# A nanobody interface on a HIT family protein

A glutamate at the end of a short β-strand is the most distinctive residue of this site, an acidic side chain between a hydrophobic stretch and a polar loop. It belongs to the target, a HIT family protein from an unclassified member of Candidatus Dependentiae, and the binder is a nanobody of 114 residues. All structures and binding effects described here are predicted by computation, and none is measured in the laboratory.

Target sequence: MVQGEKSIFSKIIAHEISAKIIAETDDLIVIEDIAPKAEIHYLIIPKKEIRDVQSFHQGDFVLAGKMFEMAQQLSRTIPGAEQFRLVINSGEKVGQKVFHLHMHFLAGKMFFKDVV

Starting nanobody: DVQLQESGGGLVQAGGSLRLSCAASGSALSSYVTGWWRQAPGKEREFVARIKRSGTINLADSVKGRFTISIDSAENTLALQMNRLKPEDTAVYYCFASRFALYWGQGTQVTVSS

Numbering runs sequentially along each chain, without an antibody scheme. In the starting model, the target's glutamate, Glu24, forms a salt bridge with the binder's Arg50, which also hydrogen-bonds to the target's His15 and Ile13 backbone. Binder residues 52 to 54, in CDR2, meet the target's Asp26, while CDR3 extends along the strand and reaches a helix. Each candidate carries one or more swaps in the binder and is compared with the parent sequence, the best design up to that point.

## CDR1 and CDR3 along the target's strand

V33L+F96W is predicted to boost binding and becomes the parent sequence. Leu33, in CDR1, keeps valine's contacts with the target's Glu24 and Thr25 but gives up Asp26. At the base of CDR3, Trp96 rests against Glu24, which phenylalanine only grazed, while the binder's Arg50 keeps its salt bridge but lies less snugly against that residue. The larger ring may cover Glu24 better, though this candidate cannot separate the two swaps.

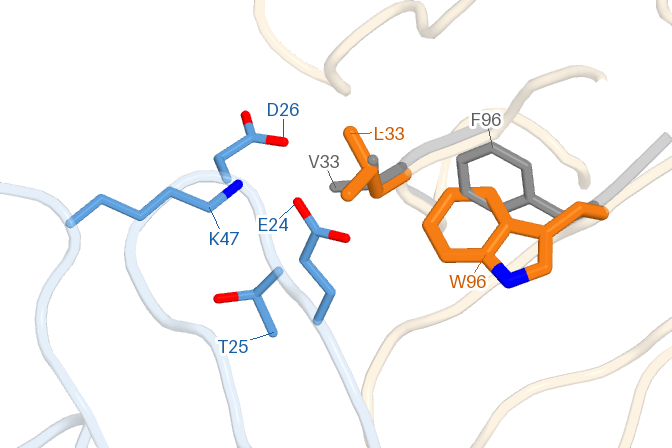
V33L+F96W beside the target's Glu24, Thr25, Asp26 and Lys47, with old side chains gray, new ones orange and target residues blue. Throughout, dashed lines are the polar contacts of just the one model drawn; the text follows the consensus of the predictions, so the two can differ.

S98N+F100T+L102I, all in CDR3, is predicted to diminish binding sharply, and no reliable complex emerges. In the parent, Ser98 hydrogen-bonds to the target's Glu24 backbone, Phe100 lies against the helix at Glu69, Met70 and Gln73, and Leu102 covers Ile21 and Ile22. Threonine offers much less surface than phenylalanine, but any of the swaps could be responsible.

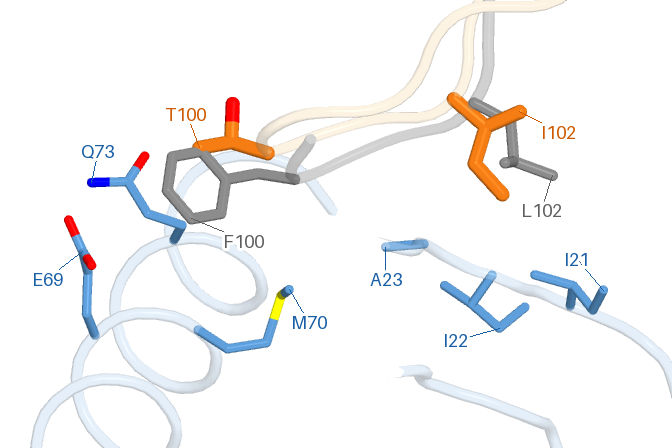
F100T and L102I laid onto the parent's pose, near the target's Ile21 to Ala23, Glu69, Met70 and Gln73.

L102M alone leaves predicted binding about the same and is not kept. Methionine retains the target's Ile21 and Ile22, reaches Ala23, and gains a backbone-to-backbone hydrogen bond with Ile22. The binder's Trp96 meanwhile loosens from Glu24, which may offset those gains.

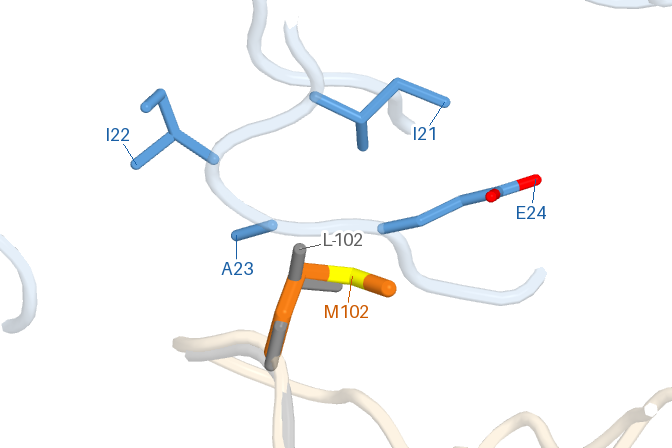
L102M beside the target's Ile21, Ile22, Ala23 and Glu24.

With L33I+S98E+R99E, binding is predicted to diminish greatly, and the binder cannot be placed with confidence. The parent's Leu33 and Ser98 both touch the target's Glu24, while its Arg99 skims that region. Adding glutamates and removing an arginine so close to an acidic residue plausibly causes repulsion, although the isoleucine may also contribute.

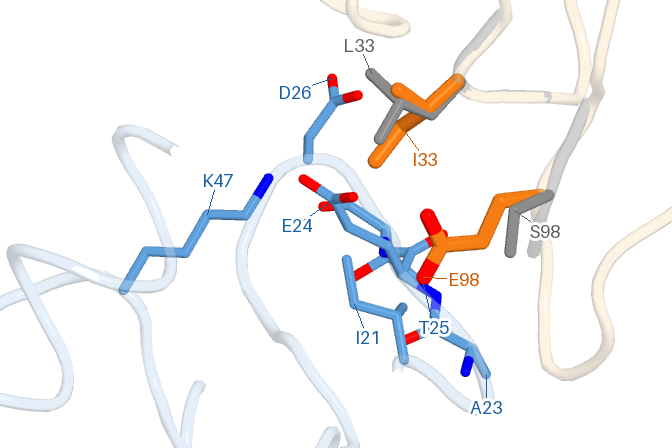
L33I and S98E laid onto the parent's pose, near the target's Ile21, Ala23 to Asp26 and Lys47.

L33V makes no appreciable difference to predicted binding, so the parent stands. Valine regains the target's Asp26 while keeping Glu24 and Thr25. This candidate differs from the start only by F96W, which suggests that tryptophan supplies the earlier gain.

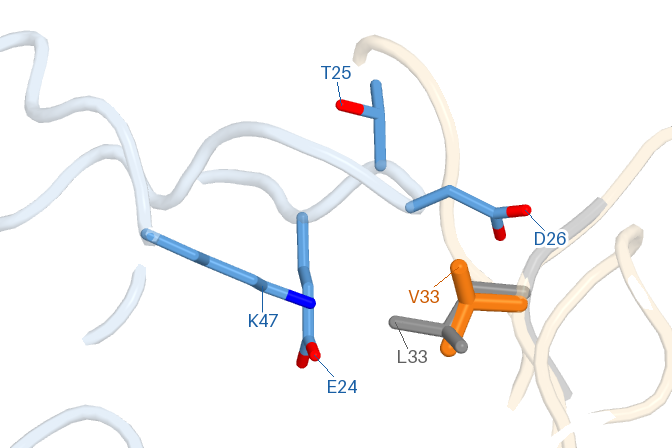
L33V beside the target's Glu24, Thr25, Asp26 and Lys47.

S31N+L33V+L102M is predicted to boost binding, and all three swaps pass into the parent sequence. Val33 again reaches the target's Asp26, Met102 again adds Ala23 and the backbone bond to Ile22, and Trp96 eases off Glu24. Position 31, in CDR1, makes no lasting target contact as serine or asparagine. Since the other two swaps are each neutral alone, the gain may come from Asn31 or from the combination; the contacts do not explain it.

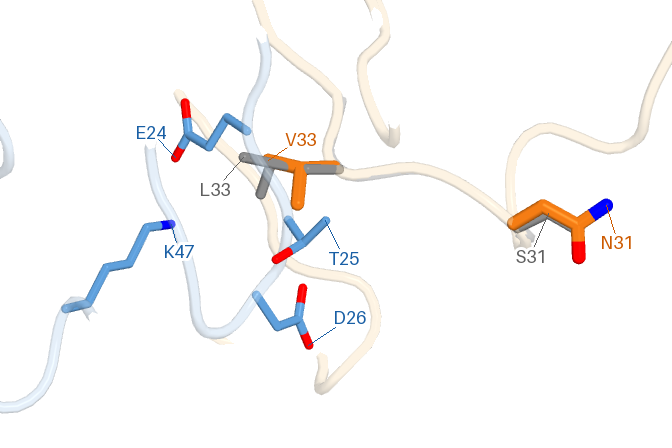
L33V and S31N, shown with the target's Glu24, Thr25, Asp26 and Lys47.

## Around the Thr25 and Asp26 loop

The CDR2 swap K52L is predicted to boost binding and is carried forward. The binder's lysine touches the target's Asp26 and hydrogen-bonds to its backbone, but also sits close to the target's positively charged Lys47. Leucine keeps the contact with Asp26 and loses both the bond and the like-charge pairing. Relief from repulsion apparently outweighs the hydrogen bond.

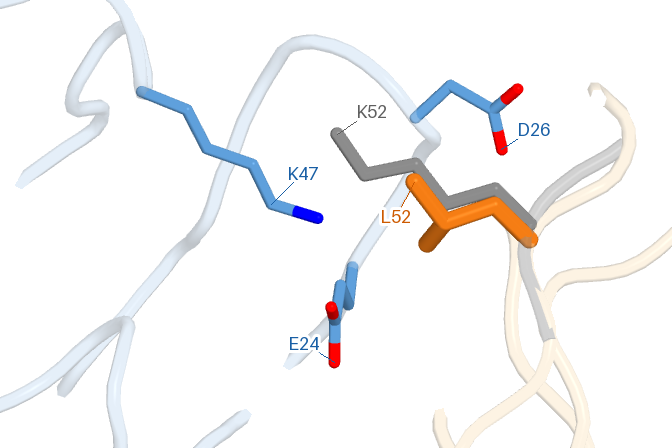
K52L beside the target's Glu24, Asp26 and Lys47.

For L52K+F100I+M102G, the prediction is greatly diminished binding, with no dependable model of the complex. The swaps restore the charge near the target's Lys47, remove the aromatic ring from the helix, and strip away the side chain covering Ile21 and Ile22. Each is a plausible cost, and their shares are unknown.

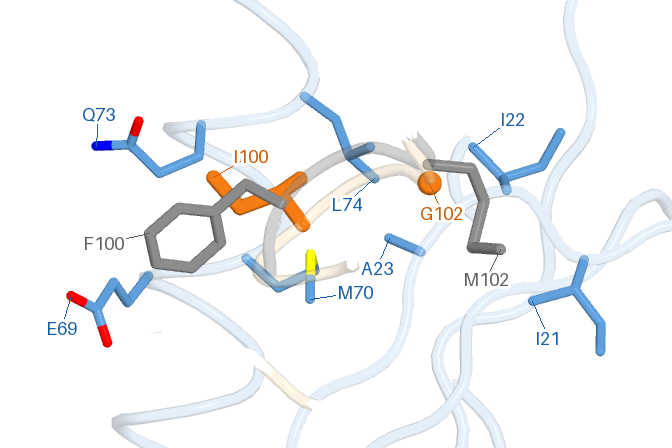
F100I and M102G laid onto the parent's pose, near the target's Ile21 to Ala23, Glu69, Met70, Gln73 and Leu74.

L52F is predicted to diminish binding. Phenylalanine rests on the target's Asp26 as leucine does, so the contacts show no cause. Being uncharged is evidently not enough here, and a rigid ring may fit less well than a smaller aliphatic group.

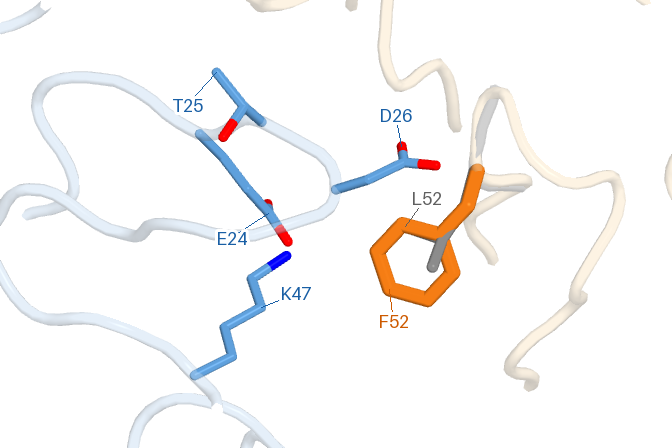
L52F beside the target's Glu24, Thr25, Asp26 and Lys47.

V33Y+W96F+M102L is predicted to diminish binding severely and yields no trustworthy pose. In the parent, Val33 sits against the target's Glu24 and Thr25, Trp96 brushes Glu24, and Met102 lies along Ile21 and Ile22. Phe96 and Leu102 both occur in the starting complex, so crowding by tyrosine is a reasonable suspicion, though it is not tested alone.

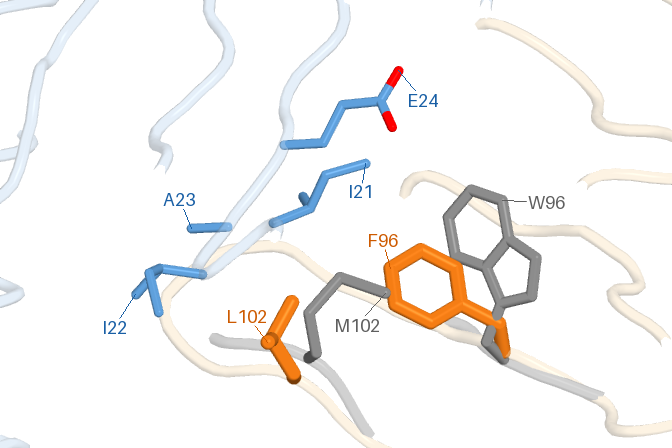
M102L and W96F laid onto the parent's pose, near the target's Ile21 to Glu24.

The smaller change V33I is also predicted to diminish binding. Isoleucine touches the target's Glu24 and Thr25 just as valine does, leaving the loss unexplained by contacts. Because leucine matches valine in an earlier parent, side-chain shape may matter more here than size alone.

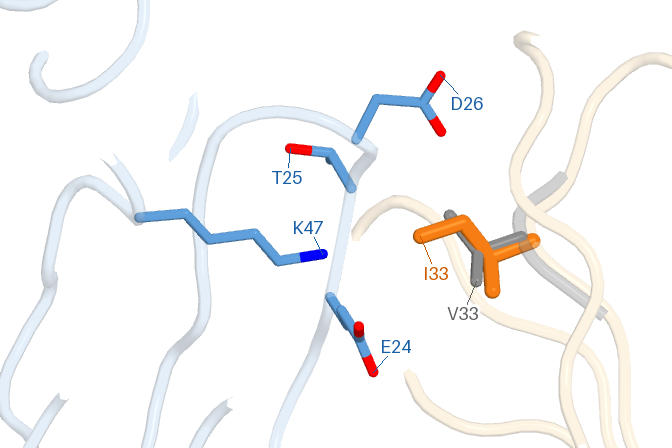
V33I beside the target's Glu24, Thr25, Asp26 and Lys47.

Binding is predicted to diminish with L52K+R99Q. Lys52 recovers its hydrogen bond to the target's Asp26 backbone, along with its proximity to Lys47. Gln99, like arginine, only skims the target's Ala23 to Thr25 and Met70. The result agrees with the earlier preference for leucine at 52, and the glutamine's own effect is unresolved.

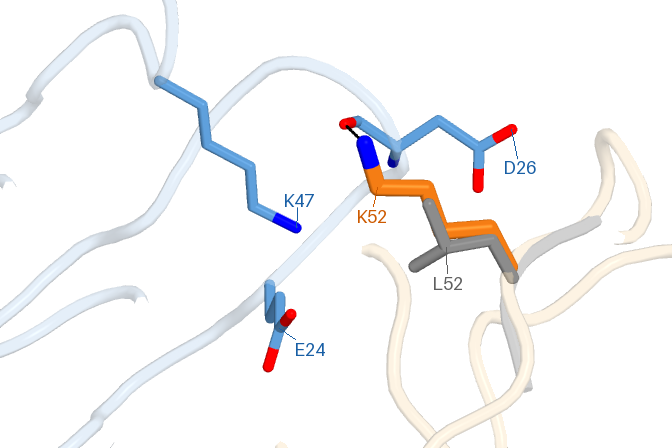
L52K beside the target's Glu24, Asp26 and Lys47.

## Glu24 and its neighbours

R99G+A101G+M102T is predicted to diminish binding steeply. Gly99 gains a backbone hydrogen bond with the target's Glu24, Gly101 stays as marginal to Ile22 and Ala23 as alanine, and the binder's framework Trp37 picks up Ile21. Thr102 hydrogen-bonds to the Ile22 backbone but loses methionine's backbone pairing and its cover of both isoleucines. Lost hydrophobic contact and a floppier, glycine-rich loop could both outweigh the new bonds.

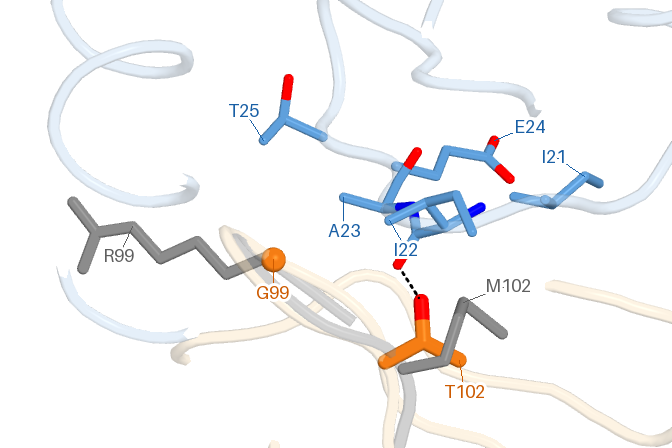
M102T and R99G beside the target's Ile21 to Thr25.

R50L, a single CDR2 swap, is predicted to diminish binding drastically, leaving no convincing complex. Arginine supplies the salt bridge to the target's Glu24 and hydrogen bonds to His15 and the Ile13 backbone, none of which a leucine side chain can make. Arg50 is also near the target's Lys47, but here the polar network seems worth far more than any repulsion.

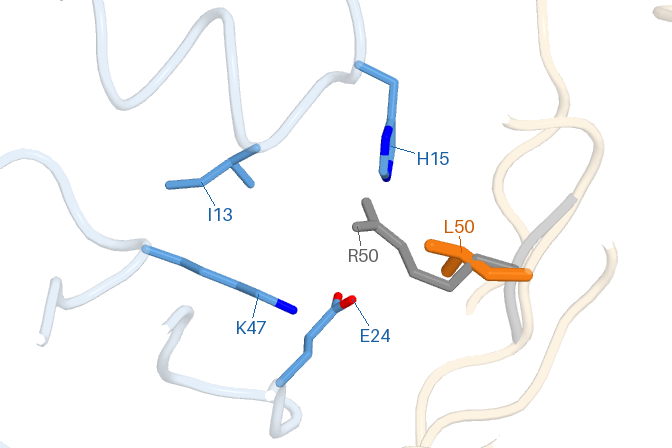
R50L laid onto the parent's pose, near the target's Ile13, His15, Glu24 and Lys47.

R50W likewise is predicted to diminish binding greatly, with the binder's position again uncertain. Tryptophan is large and can donate a hydrogen bond, but it has no charge to pair with the target's Glu24. Together, these two candidates suggest that neither hydrophobic surface nor bulk can stand in for arginine's guanidinium group.

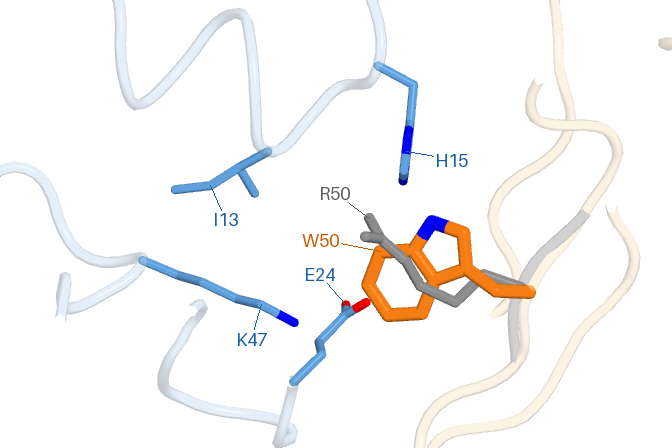
R50W laid onto the parent's pose, near the target's Ile13, His15, Glu24 and Lys47.

## CDR3 between strand and helix

A large drop in predicted binding follows R99Y+F100L+A101W, for which no secure pose is found. Bulky rings replace the binder's Arg99 and Ala101, which only brush the target's strand, while leucine replaces the ring against Glu69, Met70 and Gln73. Crowding or poorer contact with the helix could each account for the loss.

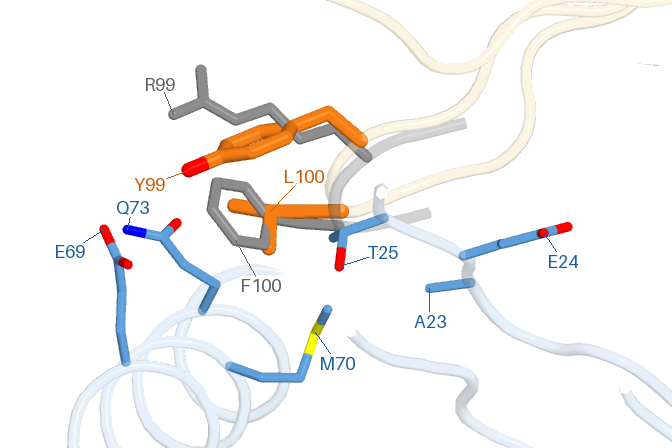
F100L and R99Y, shown with the target's Ala23 to Thr25, Glu69, Met70 and Gln73.

L52T+S98F+A101M is predicted to diminish binding heavily and also gives no credible complex. Phenylalanine lacks the hydroxyl that lets Ser98 bond to the target's Glu24 backbone, and both it and Met101 add bulk beside the strand. Threonine shortens the side chain resting on Asp26. No single swap can be blamed.

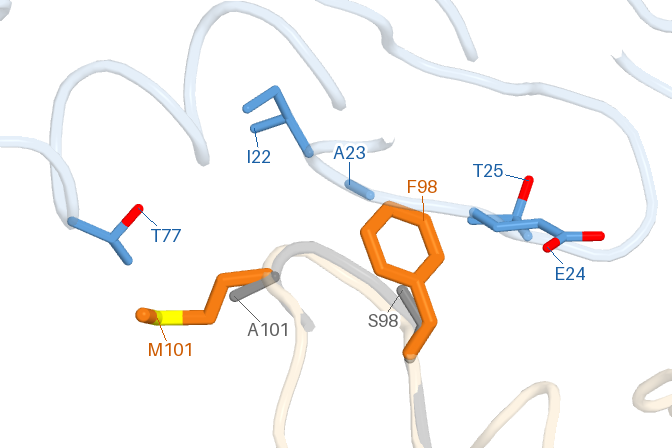
S98F and A101M laid onto the parent's pose, near the target's Ile22 to Thr25 and Thr77.

L52R+R99Y+M102V is predicted to diminish binding by a wide margin. Arg52 keeps the target's Asp26 but returns a positive charge near Lys47, and Val102 scarcely reaches Ile21 to Ala23, losing the backbone bond to Ile22. Tyr99 gains Thr25 and a backbone bond with Glu24, while the binder's Trp37 and Trp96 settle against Ile21 and Glu24, respectively. These additions apparently cannot compensate for the changes at 52 and 102.

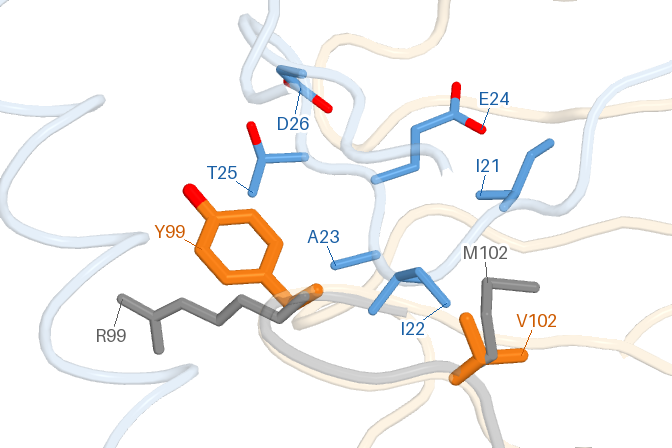
R99Y and M102V beside the target's Ile21 to Asp26.

## The interface as a whole

The best design overall carries S31N+K52L+F96W+L102M relative to the start. It is predicted to bind far better than the starting nanobody, and its interface is modelled with confidence.

Final nanobody: DVQLQESGGGLVQAGGSLRLSCAASGSALSNYVTGWWRQAPGKEREFVARILRSGTINLADSVKGRFTISIDSAENTLALQMNRLKPEDTAVYYCWASRFAMYWGQGTQVTVSS

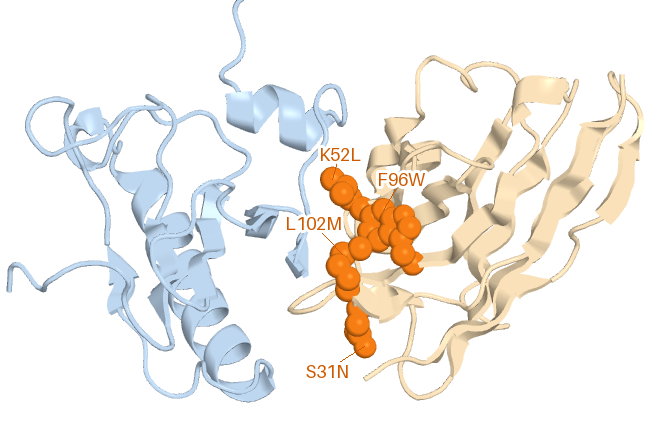
The whole final complex, with the target pale blue, the binder pale orange and side chains that differ from the start as orange spheres.

The predictions favor a binder built around the target's Glu24, with arginine at position 50 linking it to His15 and Ile13. Nearby, they favor leucine at 52 against Asp26, valine or leucine at 33, and tryptophan at 96. The binder's Arg53 and Ser54 backbones bond to Asp26, and its framework Trp37 and Phe47 flank His15, though none of these is varied.

In CDR3, the favored pattern is a small hydrogen-bonding serine at 98, an aromatic ring at 100 against the target's helix, and methionine or leucine at 102 over Ile21 and Ile22. The case for Ser98 and Phe100 rests on combined swaps, as does the uncertain benefit of Asn31.

The predictions argue against losing Arg50, putting a positive charge or phenylalanine at 52, and using isoleucine at 33. Less directly, they discourage acidic residues near the target's Glu24, added bulk at 98 or 101, and short side chains at 102, even where a candidate gains hydrogen bonds elsewhere.